The target is ferrous iron transport protein A from Pseudomonadota.

Target sequence (residues cited without a prefix): MTAPSRPTFPLSLAEEGATVRVIAIRGGSAFVLRVAELGINVGCELAVRQREGGGLVVARGAARFALGAGMAQRILVAAEGAADESSQRSKQS

Starting antibody Fv (heavy chain H:, light chain L:, each numbered sequentially): VH: EVQLVESGGGLVQPGGSLRLSCAASGFTFSSYRMNWVRQAPGKGLEWVSWISSSGSSTYYADSVKGRFTISRDNAKNSLSLQMNSLRDEDTAVYYCARFTIGESGIGLDVWGQGTTVTVSS VL: DIQMTQSPSSVSASVGDRVTITCRASQGIDKFLAWYQQKPGKAPKFLIYAASNLASGVPSRFSGSGSGTDFTLTISSLQPEDFATYYCLQVLTDLGTFGGGTKVEIK

Co-folded model of the target and the binder:
Amino acid sequence: MTAPSRPTFPLSLAEEGATVRVIAIRGGSAFVLRVAELGINVGCELAVRQREGGGLVVARGAARFALGAGMAQRILVAAEGAADESSQRSKQS
Amino acid sequence: EVQLVESGGGLVQPGGSLRLSCAASGFTFSSYRMNWVRQAPGKGLEWVSWISSSGSSTYYADSVKGRFTISRDNAKNSLSLQMNSLRDEDTAVYYCARFTIGESGIGLDVWGQGTTVTVSS
Amino acid sequence: DIQMTQSPSSVSASVGDRVTITCRASQGIDKFLAWYQQKPGKAPKFLIYAASNLASGVPSRFSGSGSGTDFTLTISSLQPEDFATYYCLQVLTDLGTFGGGTKVEIK
Repeated sequence: MTAPSRPTFPLSLAEEGATVRVIAIRGGSAFVLRVAELGINVGCELAVRQREGGGLVVARGAARFALGAGMAQRILVAAEGAADESSQRSKQS
Repeated sequence: EVQLVESGGGLVQPGGSLRLSCAASGFTFSSYRMNWVRQAPGKGLEWVSWISSSGSSTYYADSVKGRFTISRDNAKNSLSLQMNSLRDEDTAVYYCARFTIGESGIGLDVWGQGTTVTVSS
Repeated sequence: DIQMTQSPSSVSASVGDRVTITCRASQGIDKFLAWYQQKPGKAPKFLIYAASNLASGVPSRFSGSGSGTDFTLTISSLQPEDFATYYCLQVLTDLGTFGGGTKVEIK
């Protein structure tokens, strides 16, 4: 018996309007610290606001950040949706 | 049932233009990133372009950047590829494909049957 | 650009054989690799995603493994319908890259 699971994917693949949760951050300690200085840590929820030239503008709560493509590729996320709606949400793509 | 149907292929001379279309049905088109992938005769697959679900972001392979323009009309469930300044190396079958991120996978999960573009003198 | 190198370019095999196909990325791509099956005159079919997960409807004789740069597709017991060309695809970067393909032919 196999239960459905939410896949982990690079933040750079997220669509505008998606809400995601950070699962892992790929990189050395200097990169992890730089991302943490933005308040982005494992478990953090981000909302994707818009895409800009390979990068993203994300929101963490009220704060907004522009993330370059290289940073977005190294932040691994999963879709954050209501678990009771996992099969029928517009974010199931 | 989920379907993608390409059209608009044909024979064109180098330097010419062609517009491909892809009609989508059986799914919420506006929720998915859409893509063009091509395959030259006897060759492998090349991801040519994609457009975000809203149409606000696009991406192109270097081989077509500046010559091809991807667009979508979410009201008509339609994807398009405007191809200008065509070259011999653009000869290929062009596939429309849907990109998914979800319980069913991460990747190009649904493909059309393709439309053939031949660029020849 | 991340380049994907598949090997072998072709393999001849008999029904019942175990077939292994490899794909190497020029840079680490974690597990963000998909496999596709393509039969002549047809569009590619989604086979495996995230290196090791079977797409819907794919028989359990197919399996994928690997992470980082080295990936393998295995067909445990080749069936007549498995004679096709197989492609890997990296989906880490904004525009993904296909491998050159591996043709599995009847011996």

All structures and binding outcomes here are computed predictions, and none has been measured.

## Variant 1: H:W50D/H:I101W

Predicted binding under H:W50D/H:I101W is severely impaired relative to the starting design, the first baseline. H:Ile101 in CDR-H3 originally rests on target Phe9 and Leu13, while H:Trp50 grazes Arg51. The variant has no reliable pose. A bulky tryptophan may crowd the hydrophobic patch, but its effect cannot be separated from the loss of H:Trp50.

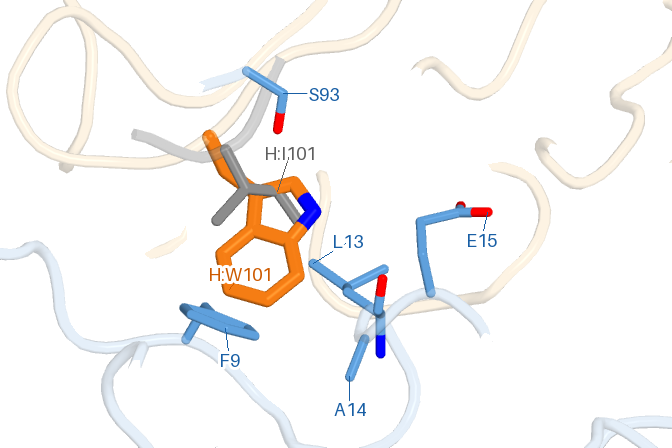
H:I101W laid onto the baseline pose near Phe9, Leu13 and Glu15, with the old side chain gray, the new one orange and target residues blue. Here and below, any dashes link polar atoms that lie close in one sampled model; the text follows the consensus of the predictions, so the two can differ.

## Variant 2: H:G105Q/L:L92G

H:G105Q/L:L92G likely means much worse binding. In the baseline, L:Leu92 in CDR-L3 lies against Pro10 and Gln73, and H:Gly105 has no consistent partner. The variant cannot be placed with confidence. Glycine removes the leucine's packing surface, and glutamine may also restrict the shape of CDR-H3.

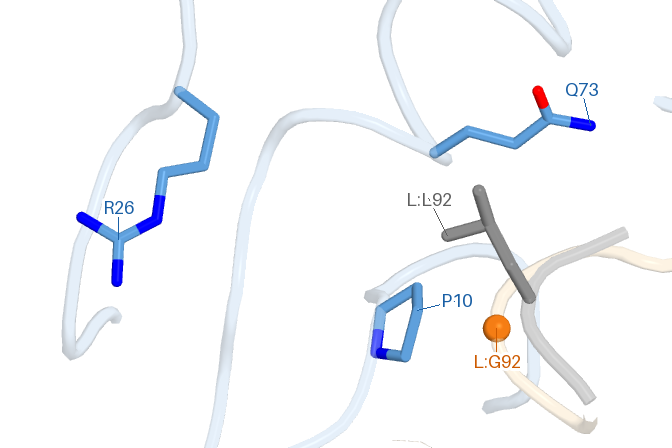
L:L92G with target Pro10, Arg26 and Gln73.

## Variant 3: L:K31E/L:F32P

According to the prediction, L:K31E/L:F32P binds far worse than the baseline. L:Phe32 in CDR-L1 covers Phe9, Pro10 and Leu76, whereas L:Lys31 only brushes Thr8. No dependable pose emerges after the mutations. Replacing a well-packed ring with a backbone-constraining proline is a plausible cause, though the charge reversal may contribute.

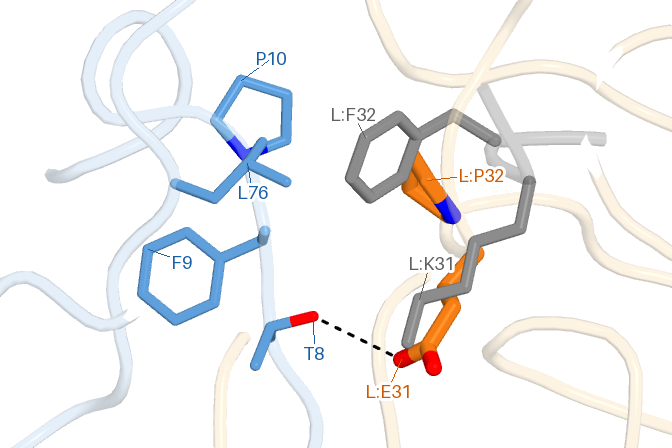
L:K31E/L:F32P with target Thr8, Phe9, Pro10 and Leu76.

## Variant 4: H:F99Y/L:D30G

H:F99Y/L:D30G makes for a much poorer predicted binder. L:Asp30 in CDR-L1 starts out against Arg26, forming a salt bridge, and H:Phe99 in CDR-H3 just reaches Leu13. The variant's placement is uncertain. Glycine leaves no side chain for Arg26, and the tyrosine hydroxyl may fit badly beside a nonpolar residue.

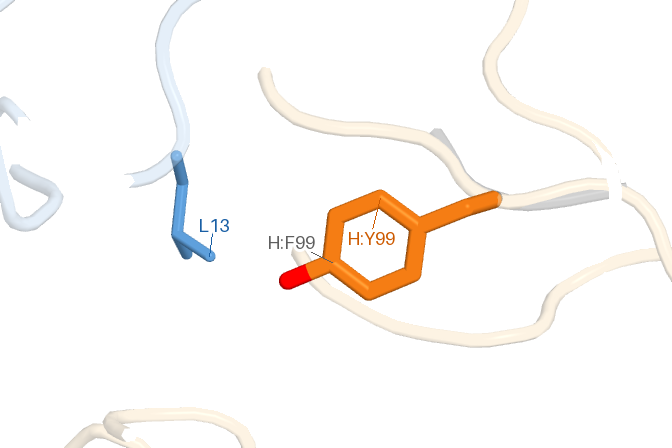
H:F99Y laid onto the baseline pose beside target Leu13.

## Variant 5: H:S52N

H:S52N is expected to make no real difference to affinity. H:Ser52 in CDR-H2 makes marginal contact with Glu15, while asparagine hydrogen-bonds to Glu16. The pose shifts, and H:Phe99 settles against Leu13. A small polar replacement appears tolerated, but it is not carried forward.

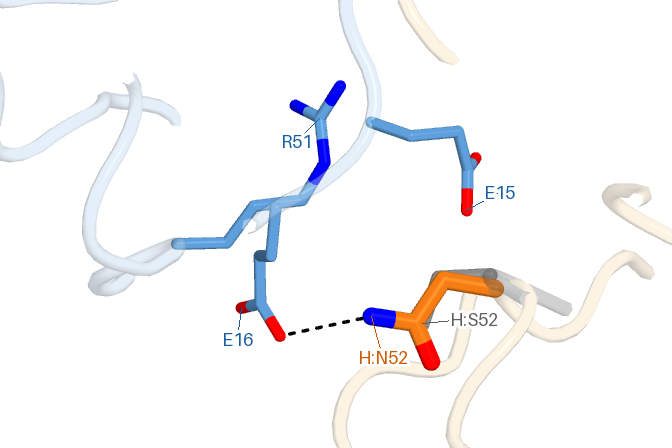
H:S52N with target Glu15, Glu16 and Arg51.

## Variant 6: H:S57D/L:L92Q

With H:S57D/L:L92Q, the antibody is predicted to bind less strongly. The baseline sets H:Ser57 of CDR-H2 against Arg51, and L:Leu92 against Pro10 and Gln73. Aspartate could in principle pair with Arg51, but there is no trustworthy pose to show it. Polar glutamine may be a poorer match for the proline ring.

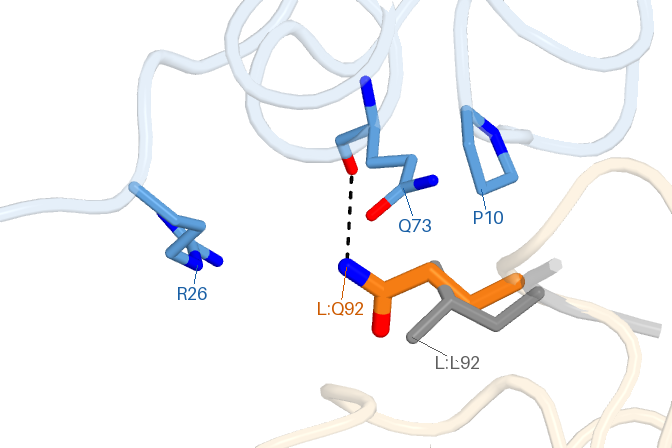
L:L92Q with target Pro10, Arg26 and Gln73.

## Variant 7: H:S57K/L:G28S

Predicted binding under H:S57K/L:G28S is preserved. H:Lys57 trades serine's packing against Arg51 for a hydrogen bond to that residue's backbone. In CDR-L1, L:Ser28 loses glycine's faint contact with Arg26, and L:Asp30 stops packing there. These small changes may offset each other, and the baseline stays.

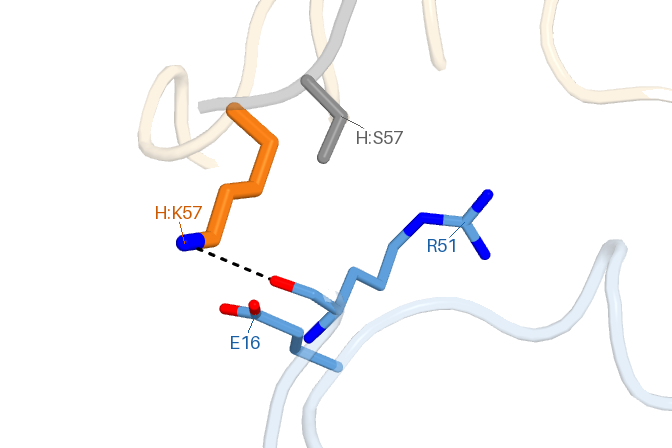
H:S57K with target Glu16 and Arg51.

## Variant 8: L:D30I

For L:D30I, the prediction is better binding. Isoleucine gives up the salt bridge to Arg26 but still leans on that residue, and it reaches Leu76 in a shifted pose. Added nonpolar contact may outweigh the lost charge pair in this setting, although the shift itself could matter too. This variant becomes the baseline.

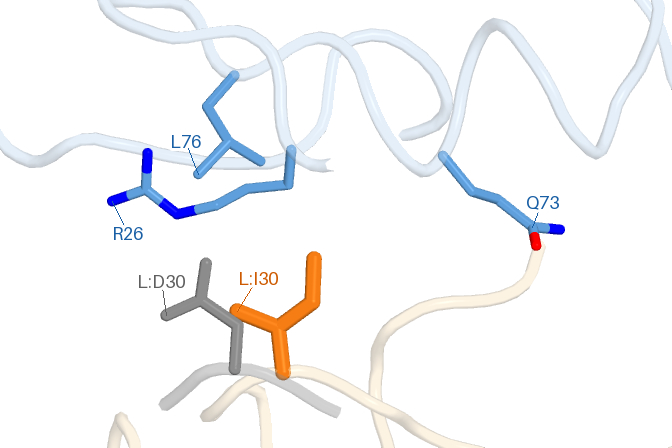
L:D30I with target Arg26, Gln73 and Leu76.

## Variant 9: H:E103S/L:D94A

According to the prediction, H:E103S/L:D94A binds better than the baseline. H:Glu103 in CDR-H3 sits near the like-charged Asp84, whereas the neutral serine just grazes Pro7. In CDR-L3, L:Ala94 exchanges a salt bridge with Arg51 for light contact with Arg51 and Gly54. Relief of repulsion may explain the gain, but neither mutation is tested alone. Both are carried forward.

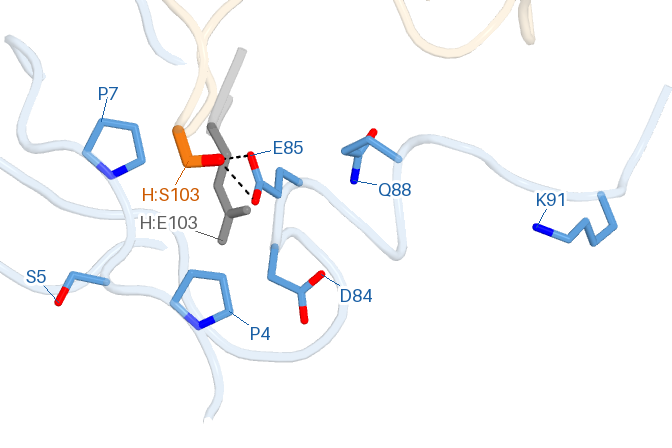
H:E103S with target residues including Pro7, Asp84 and Glu85.

## Variant 10: L:A55R/L:V91L

L:A55R/L:V91L makes for a better predicted binder. Position L:55 in CDR-L2 has no lasting target contact with either side chain, and L:91 in CDR-L3 only skims Pro10 and Leu13 before and after. The contacts do not explain the gain. Both mutations join the baseline.

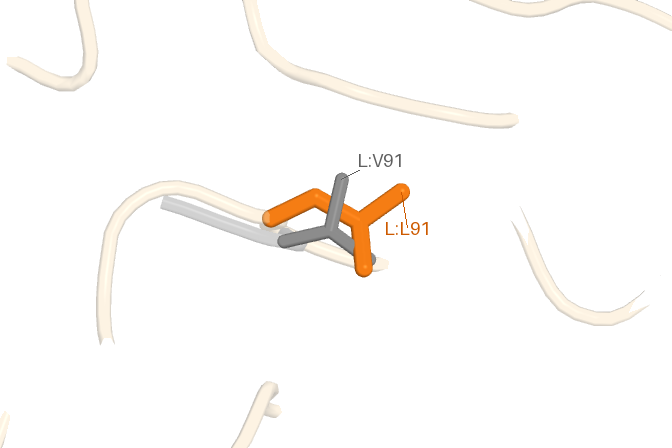
L:V91L, with no target residue close enough to be drawn.

## Variant 11: H:R33M

H:R33M is expected to cause a large loss in affinity. H:Arg33 in CDR-H1 lies against Glu15, forms a salt bridge with it and hydrogen-bonds to the Leu13 backbone. Methionine offers only a hydrogen bond from its own backbone to Glu15. New contacts from H:Ser57 to the Arg51 backbone and from L:Phe32 to Thr8 do not compensate. The arginine's polar network seems well worth its closeness to the positive Arg51, and it stays.

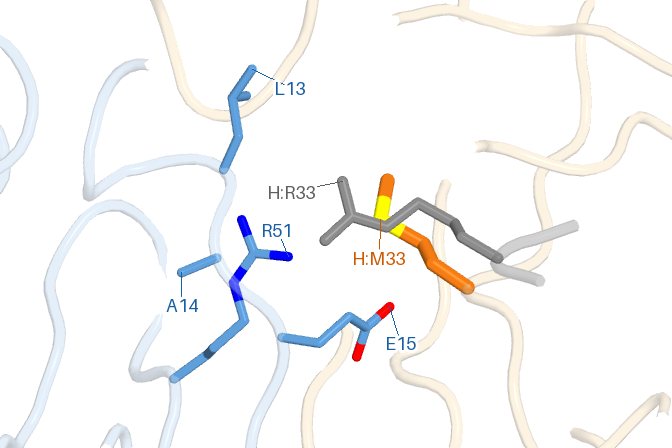
H:R33M with target Leu13, Ala14, Glu15 and Arg51.

## Variant 12: L:L92V

With L:L92V, the antibody is predicted to bind about as strongly. Valine keeps the Pro10 packing and the backbone hydrogen bond to Ser12 but loses Gln73. Meanwhile, L:Ile30 regains a lapsed contact with Leu76, and L:Phe32 picks up Thr8. A smaller aliphatic residue seems sufficient, though the baseline keeps leucine.

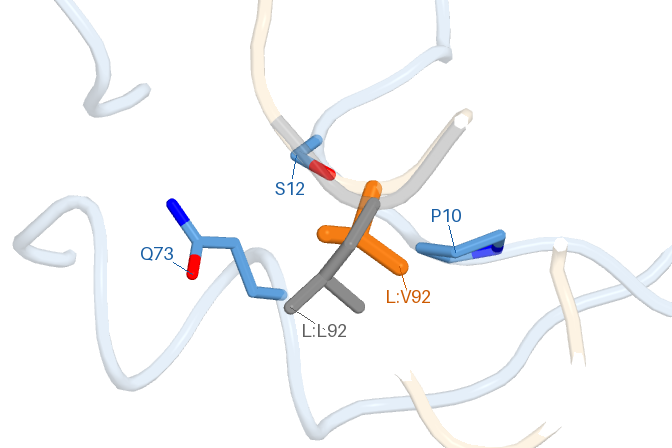
L:L92V with target Pro10, Ser12 and Gln73.

## Variant 13: H:Y59W

Modelled binding under H:Y59W is preserved. H:Tyr59 in CDR-H2 rests on Gly53, and the larger tryptophan also spans Arg51 and Gly54. The pose shifts and H:Arg33 loses its packing against Glu15, which may cancel the benefit of wider coverage. The mutation is not kept.

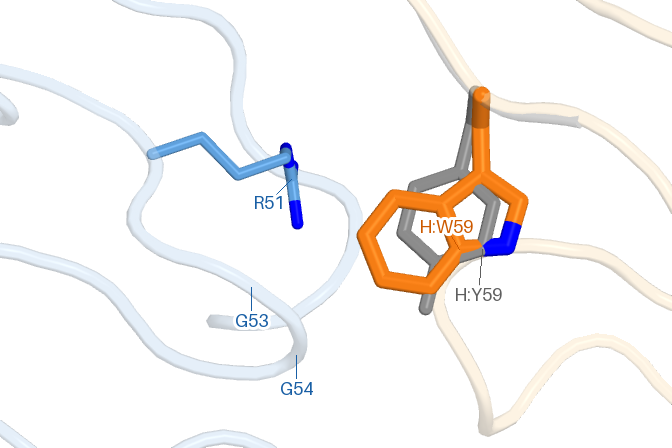
H:Y59W with target Arg51, Gly53 and Gly54.

## Variant 14: H:S52K/H:S57Y

For H:S52K/H:S57Y, the prediction is far worse binding. H:Lys52 retains serine's contact with Glu15 and engages Glu16 through packing, a salt bridge and a hydrogen bond to its backbone. H:Tyr57 stays on Arg51 and hydrogen-bonds to the Gly53 backbone. However, H:Ser53 loses its hydrogen bonds to Glu15, and H:Arg33 no longer packs there. The larger side chains seem to win their contacts at the expense of a more valuable network, and neither is kept.

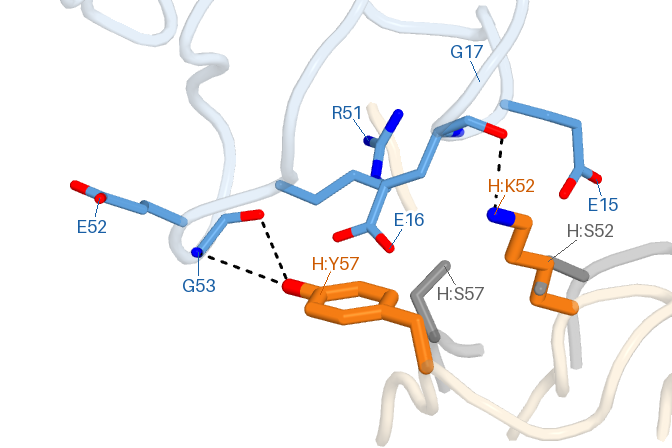
H:S52K/H:S57Y with target Glu15, Glu16, Arg51 and Gly53.

## Variant 15: H:G102S/L:I30D

According to the prediction, H:G102S/L:I30D binds much like the baseline, which stays. Position H:102 in CDR-H3 brushes Pro7 either way. L:Asp30 packs against Arg26 as isoleucine does and restores the salt bridge. Isoleucine's earlier advantage may depend on context, since it lacks the Leu76 contact in this baseline, or the serine may mask a loss.

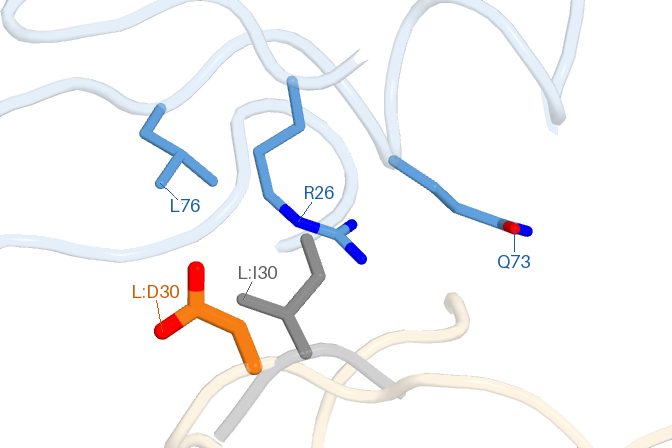
L:I30D with target Arg26, Gln73 and Leu76.

## Variant 16: H:S56N/L:L92Y

H:S56N/L:L92Y makes for a worse predicted binder. In CDR-H2, H:Asn56 touches Glu16 without serine's hydrogen bond. L:Tyr92 holds on to Ser12 and Gln73 but leaves Pro10. The pose shifts, bringing L:Ile30 onto Leu76 and L:Phe32 onto Thr8. Either lost contact could account for the decline, and the baseline stands.

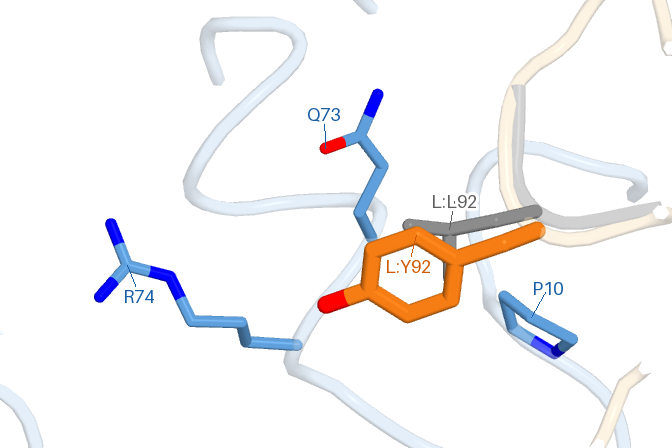
L:L92Y with target Pro10, Gln73 and Arg74.

## Final design

The best design is variant 10, carrying H:E103S/L:D30I/L:A55R/L:V91L/L:D94A. It is predicted to bind far better than the start, with a confidently modelled interface.

Final sequence: VH: EVQLVESGGGLVQPGGSLRLSCAASGFTFSSYRMNWVRQAPGKGLEWVSWISSSGSSTYYADSVKGRFTISRDNAKNSLSLQMNSLRDEDTAVYYCARFTIGSSGIGLDVWGQGTTVTVSS VL: DIQMTQSPSSVSASVGDRVTITCRASQGIIKFLAWYQQKPGKAPKFLIYAASNLRSGVPSRFSGSGSGTDFTLTISSLQPEDFATYYCLQLLTALGTFGGGTKVEIK

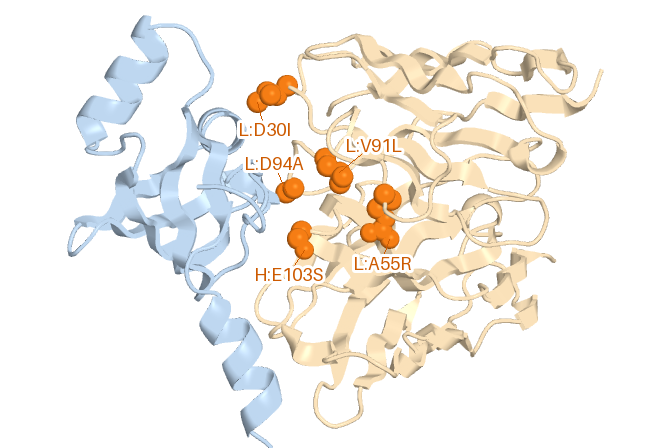
The final complex, with the target pale blue, the binder pale orange and side chains that differ from the start as orange spheres.

## What the target wants

On the heavy chain, the predictions favor a polar network around Glu15 and Glu16: arginine at H:33, the best-isolated requirement, and small polar residues at H:52, H:53 and H:56. Nearby, H:Trp50 and H:Ser57 meet Arg51, and either tyrosine or tryptophan at H:59 covers Gly53.

They also favor nonpolar cover for Pro7, Phe9, Pro10 and Leu76, supplied by H:Ile106, H:Ile101, L:Phe32 and leucine or valine at L:92. At L:30, isoleucine or, depending on context, aspartate serves against Arg26. Neutral residues at H:103 and L:94 are favored as a pair, as are L:Arg55 and L:Leu91.

The predictions argue against removing H:Arg33 or enlarging H:52 and H:57 together, even when new contacts form. Glycine, glutamine or tyrosine at L:92, proline at L:32, glycine at L:30 and tryptophan at H:101 all accompany predicted losses, though each is tried only alongside another mutation. An extra salt bridge is no guarantee of better predicted binding, particularly if the hold on Glu15 is disturbed.